# Editing a minibinder against a phage terminase small subunit

The target was the small subunit of a phage terminase from Bacillota, or possibly one domain of it.

Target sequence: MTKKEAYNKELNKLNEIFQDVEESDKKLVEGLIQDAAFLYAENYSLKKILDETGMIKIHPDNPSLQKPLPIAKEYRQNLNSYSIVVKSLSSVLQKKIDDDDDDMGDYE

Starting binder sequence: SKRKLKMFLLVLEALLDIADAVISGDSETVEEIFEIMEPDMGDFDDEEREEIKEAIKEAFEHFAPNS

Backbone model:
């Protein structure tokens, strides 16, 4: 699965889940969904590389150049950013659930 | 449906637990995550709980790096 495919898979999943949110929230949700799908795909690609190389990359021409991988730092930063976006999406979803509880059709 | 949305919310909470463990370098297992989430699964039937657990397991495999 490619990075582009991972992005589109997550984007489609999130769009389906949030398709019924209030119009006032749609712009916010659209941005959050795009950010979440982007970070999901980035983490997919970074994890595949980390699974092959480990957390330390050795320079191919100079083995004494070991770097704490920008890729490992990038992975943690993306995951942290993903968590922030997911928290915001969770808040929107919880609000949607709470608003639907006010539907008069739910008495019984 | 509201029930389906509540199931997804639970998966998102599990995602946050997975993310925190990875960022902190903690070695959580998927079974530990299931135990954390168990009190929140109360009203879901067996099929629904299985669906939630499959989603959580998929997320764990996606985010948890091999070490």
């Amino acid at each position: 699965m490619t990075k582009k495919e991972a992005y589109n898979k997550e984007l489609n999943k999130l769009n389906e889940i949030f398709q019924d949110v209030e119009e006032s929230d749609k712009k916010l949700v659209e941005g959050l969904i795009q950010d979440a799908a982007f970070l999901y795909a980035e983490n997919y690609s970074l994890k595949k590389i980390l699974d092959e190389t480990g957390m330390i990359k050795i320079h191919p021409d100079n083995p004494s150049l070991q770097k704490p991988l920008p890729i490992a730092k990038e992975y943690r930063q993306n995951l942290n950013s993903y968590s922030i976006v997911v928290k915001s999406l969770s808040s929107v979803l919880q609000k949607k659930i709470d608003d639907d509880d006010d539907d008069m059709g739910d008495y019984e | 449906s509201k029930r389906k949305l509540k199931m997804f919310l639970l998966v998102l909470e599990a995602l946050l637990d997975i993310a925190d463990a990875v960022i902190s370098g903690d070695s959580e297992t998927v079974e530990e995550i299931f135990e954390i989430m168990e009190p929140d699964m109360g009203d879901f039937d067996d099929e629904e709980r299985e669906e939630i657990k499959e989603a959580i397991k998929e997320a764990f495999e996606h985010f948890a790096p091999n070490s």

All structures and binding outcomes here were predicted by computer, not measured.

## 1. P65S

With P65S, predicted affinity fell below that of the starting design, which remained the baseline. Pro65, in the binder's terminal loop, had only grazed target Lys47, Asp51 and Tyr75. Serine made a backbone hydrogen bond to Lys47, but binder Ala19 lost its contact with target Leu79. Proline restricts the backbone, and that stiffness may have been worth more than the new bond.

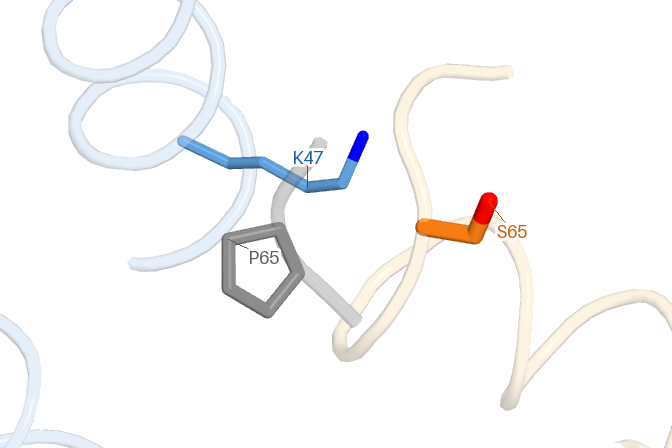
P65S beside target Lys47, with the old binder laid onto the new pose, the old side chain gray, the new one orange and the target residue blue. The close-ups each come from a single predicted structure, whose polar contacts are dashed; the text counts only contacts that most of the models share.

## 2. L5M

Set against the baseline, L5M was predicted to bind better and was carried forward. Leu5, in binder helix 1, had rested against target Leu93 and Ile97. Methionine kept both and also reached Lys96, while binder Lys2 stopped packing against target Asp101. The longer, flexible side chain probably covered this nonpolar patch more fully.

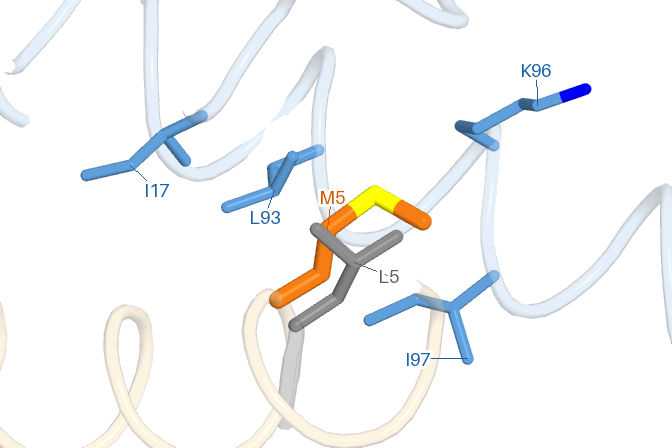
L5M with target Ile17, Leu93, Lys96 and Ile97.

## 3. L16F

The L16F variant had greatly diminished predicted binding and was dropped. In binder helix 1, Leu16 had touched target Ser83, Val86 and Lys87, but phenylalanine missed Val86. Binder Leu15 and Val22 also lost target Tyr82 and Tyr75, respectively, and binder His62 lost its hydrogen bond to the backbone of target Tyr40. Such scattered losses suggested that the rigid ring shifted the whole binder.

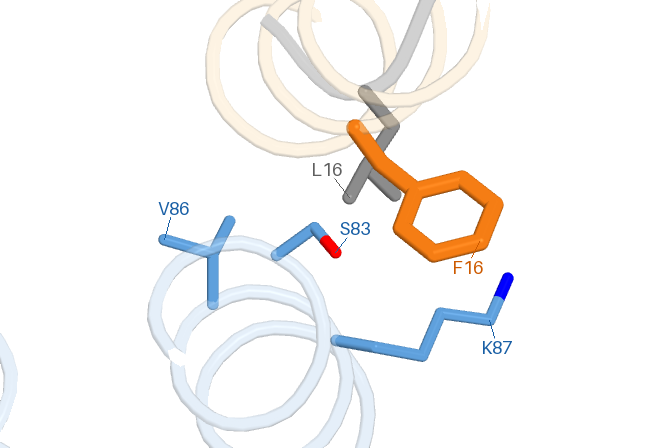
L16F with target Ser83, Val86 and Lys87.

## 4. K2R+L16Y

For K2R+L16Y, the prediction was reduced binding, so the baseline stood. In binder helix 1, Arg2 preserved the salt bridge to target Asp101. Tyr16, like phenylalanine, missed target Val86, while binder Leu9 and Leu15 lost target Leu93 and Tyr82, respectively. A poorly fitting ring was again plausible, although neither edit was tested alone.

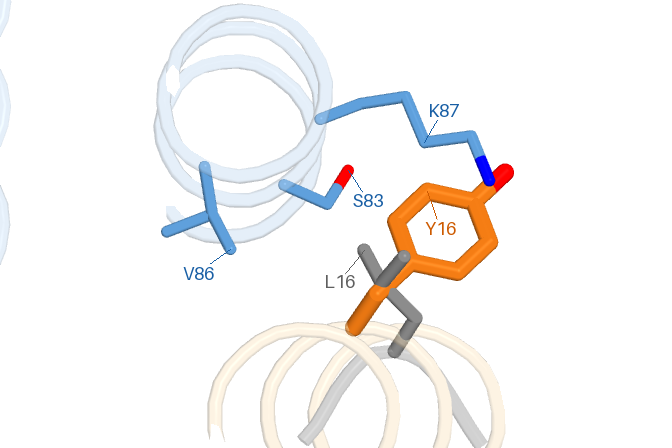
L16Y with target Ser83, Val86 and Lys87.

## 5. E58V+E61W+A64W

E58V+E61W+A64W was modelled as a looser binder than the baseline and was set aside. In binder helix 3, Val58 gave up a salt bridge to target Lys9, and Trp61 merely retained a backbone hydrogen bond to target Lys47. In the following loop, Trp64 lost alanine's backbone bond to Lys47, and binder His62 also lost a hydrogen bond to target Tyr40. The tryptophans added bulk without firm packing, but no single edit could be blamed.

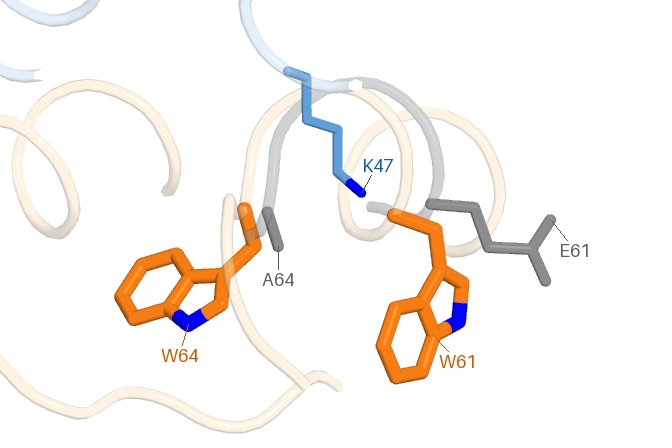
A64W and E61W with target Lys47.

## 6. E58R

Under E58R, the predicted interaction was essentially unaffected, and the baseline kept Glu58. Reversing this helix 3 charge removed the salt bridge to target Lys9, and arginine found no lasting partner. The bridge apparently contributed little, as is common where water competes for charged groups.

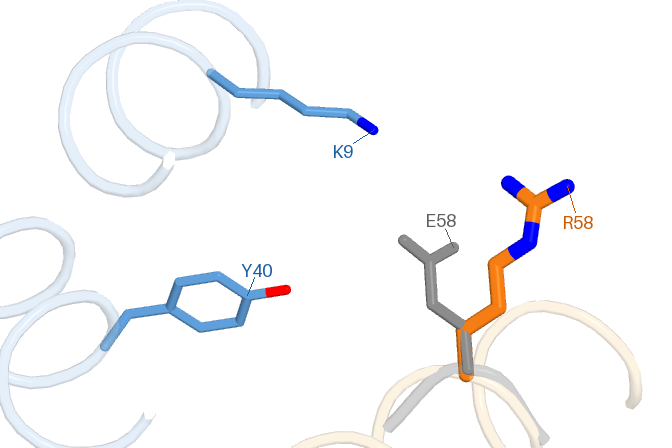
E58R with target Lys9 and Tyr40.

## 7. F63H+A64P

With F63H+A64P, predicted affinity dropped sharply, and neither edit was kept. Phe63, at the end of binder helix 3, had nestled among target Tyr40, Asn43, Leu79 and Tyr82, while binder Ala64 made a backbone hydrogen bond to target Lys47. The variant could not be placed reliably, so its contacts were unknown. A more polar ring in that largely hydrophobic site, a backbone constrained by proline, or both could have been responsible.

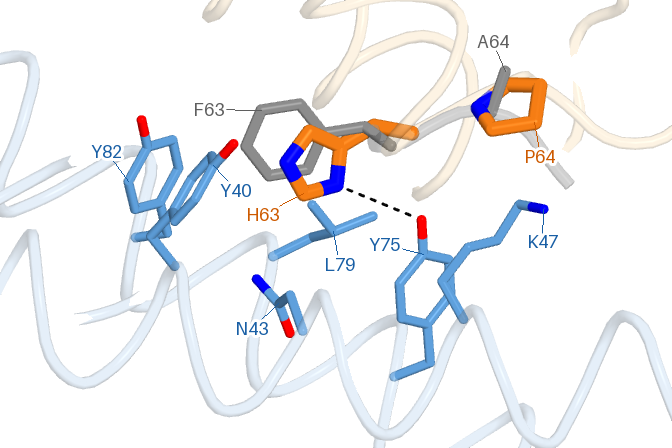
F63H and A64P with target Tyr40, Asn43, Lys47, Tyr75, Leu79 and Tyr82.

## 8. F8M+A19L

Compared with the baseline, F8M+A19L was indistinguishable in predicted binding and was not adopted. In binder helix 1, Phe8 had touched target Leu14, Ile17 and Leu93, whereas methionine kept only Ile17. Leu19 exchanged alanine's contact with target Leu79 for Tyr82 and Ser83. Binder Leu15 gained target Val86, but binder Leu12 and Val22 lost target Ser90 and Tyr75, respectively. The gains and losses may have cancelled.

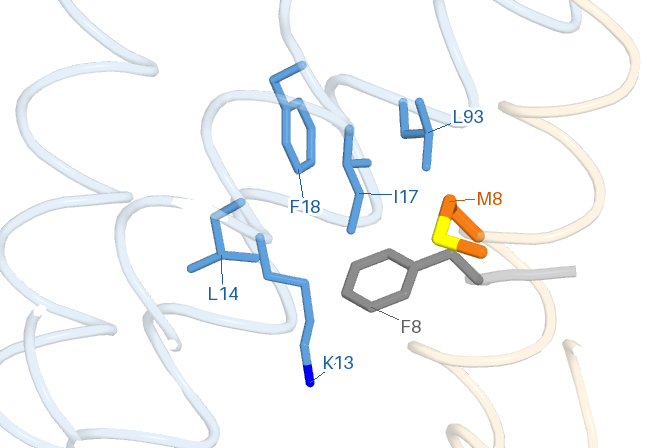
F8M with target Lys13, Leu14, Ile17, Phe18 and Leu93.

## 9. L16A+H62F

The L16A+H62F variant showed diminished predicted binding and was discarded. Binder Ala16 reached only target Lys87, losing Ser83 and Val86. In helix 3, Phe62 still lay against target Tyr40 and Tyr44 but lacked histidine's hydrogen bonds. Binder Asp20 gained polar contacts with target Ser83 and Lys87, while binder Phe8 and Leu15 lost some packing. Alanine may have been too small, though its effect was not isolated.

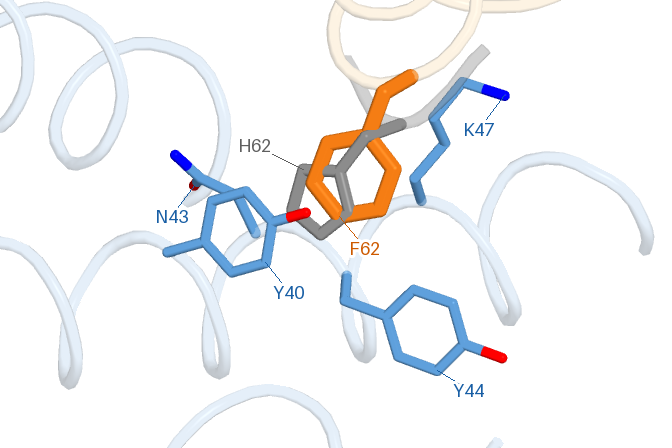
H62F with target Tyr40, Asn43, Tyr44 and Lys47.

## 10. L9D+L12I+A64H

Under L9D+L12I+A64H, the computed interaction was strongly disfavoured, and the baseline stood. In helix 1, binder Leu9 had contacted target Ser90, Leu93, Gln94 and Ile97, and binder Leu12 had met target Val86 and Ser90. No dependable bound structure emerged. Burying a charge in place of Leu9 was a plausible cost, but the altered branching at position 12 or the larger loop residue at 64 could also have mattered.

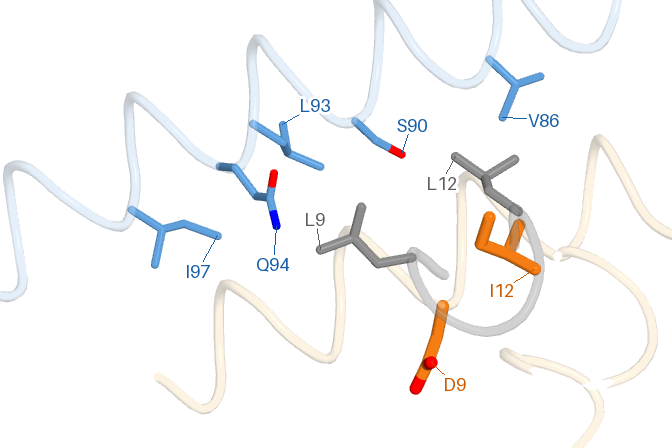
L9D and L12I with target Val86, Ser90, Leu93, Gln94 and Ile97.

## 11. F8D+A19L

F8D+A19L was predicted to bind more tightly and became the baseline, joining L5M. Binder Asp8 retained only target Ile17 from phenylalanine's contacts, and binder Leu19 again met target Tyr82 and Ser83. Binder Leu15 replaced Leu12 against target Val86, and binder Val22 lost target Tyr75.

This variant differed from variant 8 only at position 8, so aspartate was preferred to methionine in this setting. The contacts did not explain why, although a longer-range attraction to target lysines was possible.

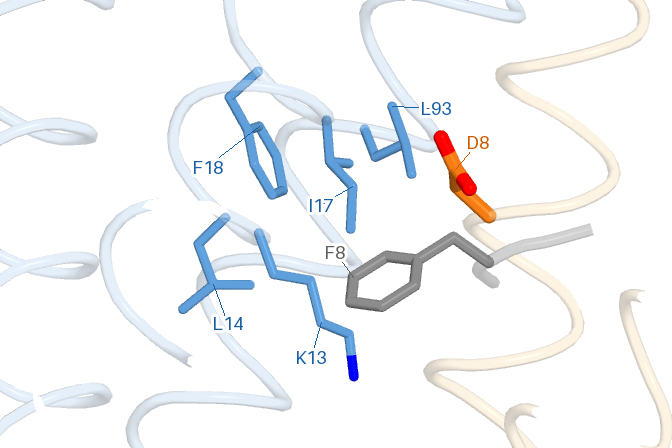
F8D with target Lys13, Leu14, Ile17, Phe18 and Leu93.

## 12. M5Y+L19Q+F63Y

With M5Y+L19Q+F63Y, expected affinity fell steeply, and the edits were dropped. Binder Met5 had covered target Leu93, Lys96 and Ile97, while binder Leu19 and Phe63 both leaned on target Tyr82. Each edit brought a polar group to a position that had supplied nonpolar packing. That may have been costly, but the modelled complex was too uncertain to show new contacts or apportion the loss.

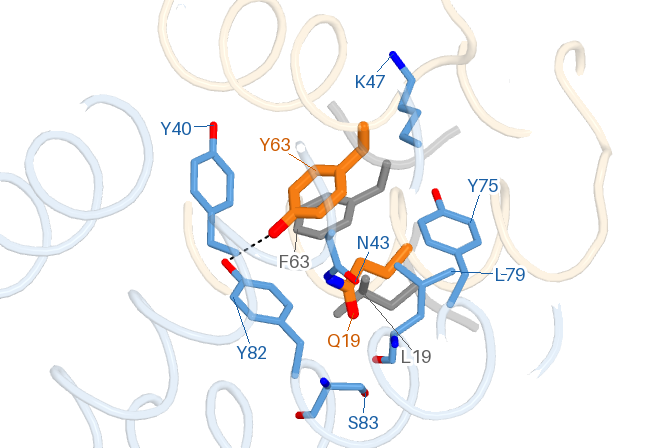
F63Y and L19Q with target Tyr40, Asn43, Lys47, Tyr75, Leu79, Tyr82 and Ser83.

## 13. H62M

Set against the baseline, H62M had about the same predicted binding and was not kept. Binder His62 had hydrogen-bonded to target Tyr40 and Asn43 while lying against Tyr40 and Tyr44. Methionine preserved only the packing, which suggested that histidine's hydrogen bonds brought little net benefit.

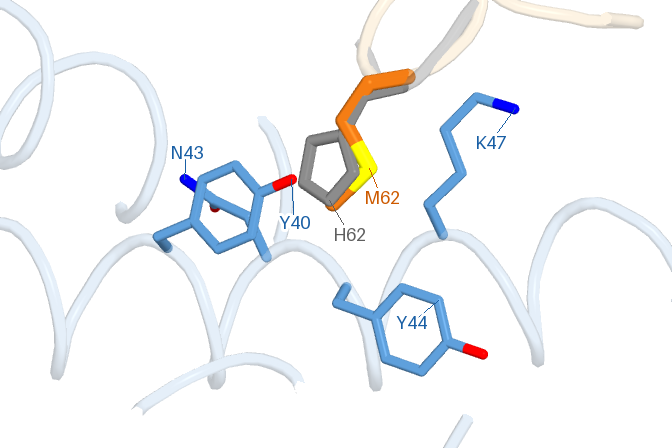
H62M with target Tyr40, Asn43, Tyr44 and Lys47.

## 14. D8V+L9N+H62I

The D8V+L9N+H62I variant had much weaker predicted binding and was rejected. Binder Val8 added target Leu93, binder Leu12 regained target Val86, and binder Ile62 kept histidine's packing without its hydrogen bonds. Binder Asn9 hydrogen-bonded to target Ser90 and Gln94 but packed only against Leu93, losing Ile97 altogether. As in variant 10, replacing Leu9 accompanied a large loss, making it a suspect without isolating it.

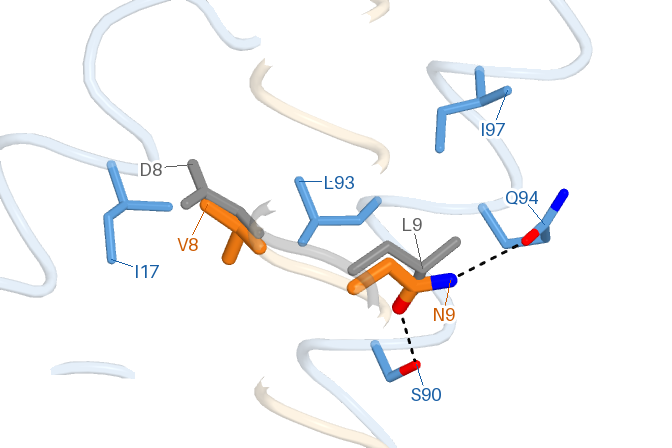
L9N and D8V with target Ile17, Ser90, Leu93, Gln94 and Ile97.

## 15. H62Y

Under H62Y, the predicted interaction was favoured, and the edit entered the baseline. Like histidine, binder Tyr62 lay against target Tyr40 and Tyr44 and bonded to the Tyr40 backbone. It traded histidine's other hydrogen bonds for one to the Tyr44 backbone and added packing against Asn43. A larger ring tipped with a hydroxyl probably let it fill the site and reach the target backbone together.

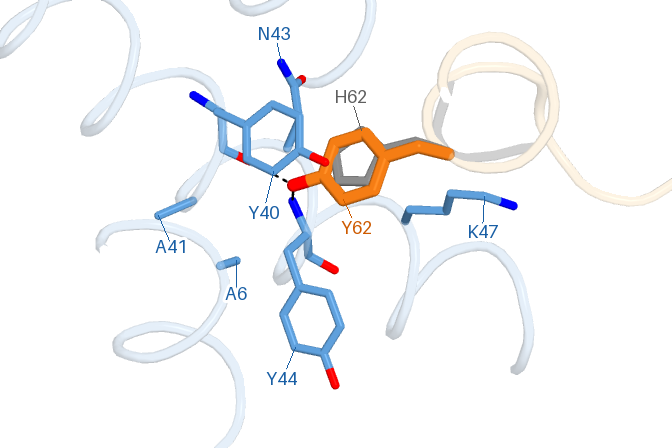
H62Y with target Ala6, Tyr40, Ala41, Asn43, Tyr44 and Lys47.

## 16. P39D+Y62M

For P39D+Y62M, the prediction was reduced binding, leaving the baseline unchanged. Position 39, in binder helix 2, had no stable target contact before or after. Binder Met62 kept target Tyr40 and Tyr44 but lost Asn43 and the backbone hydrogen bonds. This agreed with methionine matching histidine and tyrosine surpassing it, though an indirect effect of P39D remained possible.

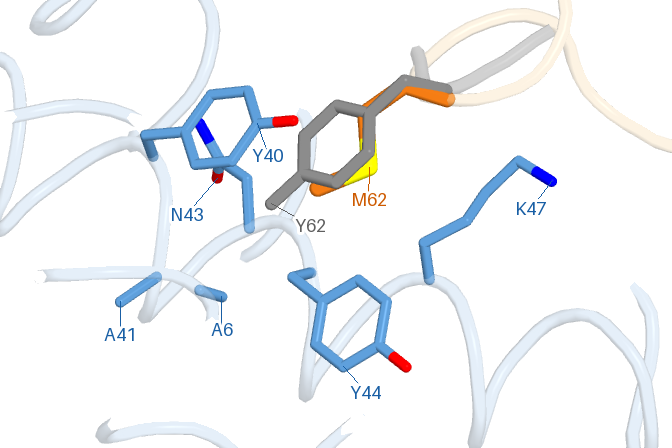
Y62M with target Ala6, Tyr40, Ala41, Asn43, Tyr44 and Lys47.

## 17. F63Y

F63Y was computed to bind more loosely than the baseline and was not retained. Binder Tyr63 still touched target Asn43, Leu79 and Tyr82, but lost the packing against Tyr40 and the backbone hydrogen bond to Tyr75. Since the edit added only a hydroxyl, this site probably lacked the room or a polar partner for it.

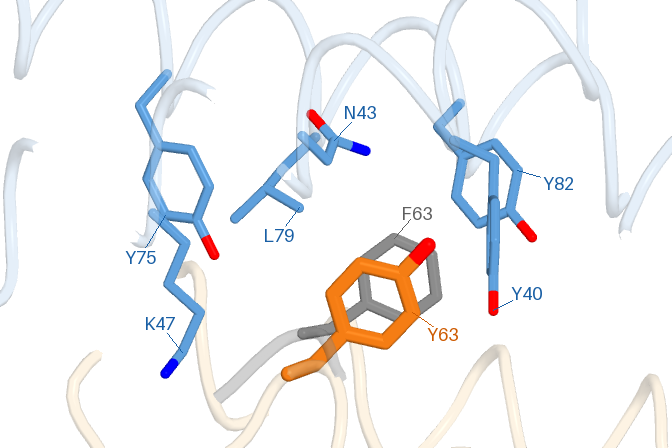
F63Y with target Tyr40, Asn43, Lys47, Tyr75, Leu79 and Tyr82.

## 18. E13K+M37F+A59D

Under E13K+M37F+A59D, the predicted interaction improved, and all three edits were kept. In helix 1, binder Glu13 had only brushed target Gln94, whereas lysine hydrogen-bonded to it. In helix 3, binder Ala59 had lacked a partner, whereas aspartate formed a salt bridge with target Lys13. Position 37, in binder helix 2, made no persistent target contact with either side chain. The new polar pairs offered a likely explanation, but the individual contributions were not separated.

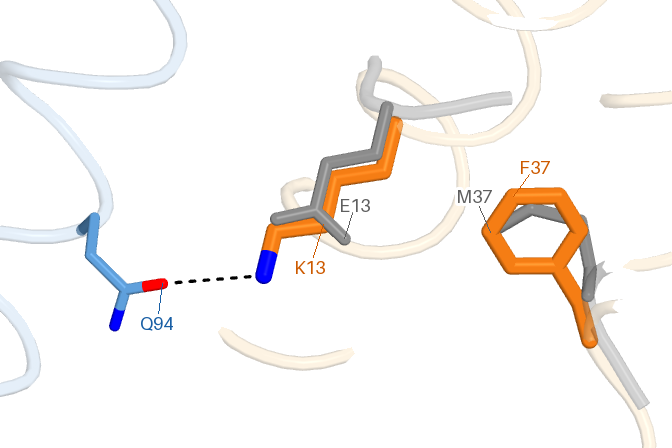
E13K and M37F with target Gln94.

## What this target wants from a binder

The best design was variant 18, which carried L5M+F8D+E13K+A19L+M37F+A59D+H62Y. It had a confidently modelled interface and was predicted to bind far better than the starting design.

Final binder sequence: SKRKMKMDLLVLKALLDILDAVISGDSETVEEIFEIFEPDMGDFDDEEREEIKEAIKEDFEYFAPNS

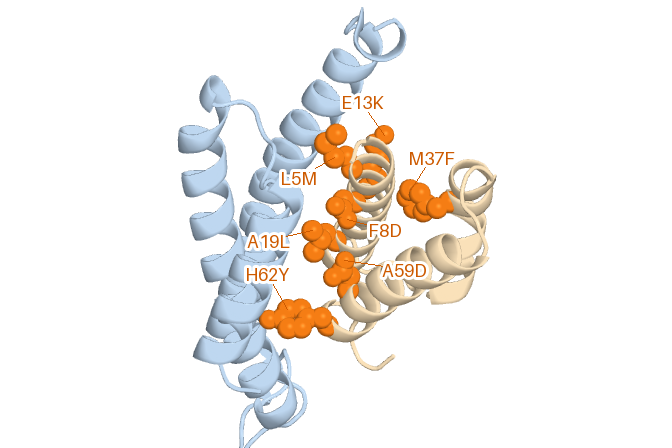
The whole final complex, with the target pale blue, the binder pale orange and side chains that differ from the start shown as orange spheres.

Along binder helix 1, the predictions favoured nonpolar, non-aromatic side chains facing the target surface from Leu79 to Ile97. Methionine improved on leucine at position 5, and every variant that replaced Leu9 or Leu16 fared worse. Binder Leu12, Leu15, Leu19, Val22 and Ile23 completed this stripe. Position 8 did not need to be hydrophobic, since aspartate surpassed methionine there alongside Leu19.

At the end of binder helix 3, the predictions favoured two distinct aromatics: tyrosine at 62, bonding to the backbone of target Tyr40 and Tyr44, and phenylalanine at 63, among target Tyr40, Asn43, Leu79 and Tyr82. The adjoining binder loop did best with Ala64 and Pro65 intact. Binder Lys13 and Asp59 were favoured as part of a group with Phe37, whereas the salt bridge from binder Glu58 appeared dispensable.

The predictions argued against phenylalanine at binder position 16, tyrosine at 63 and serine at 65. Less certainly, because the edits came in combinations, they also argued against tyrosine or alanine at 16, histidine at 63, and polar or charged replacements for Leu9.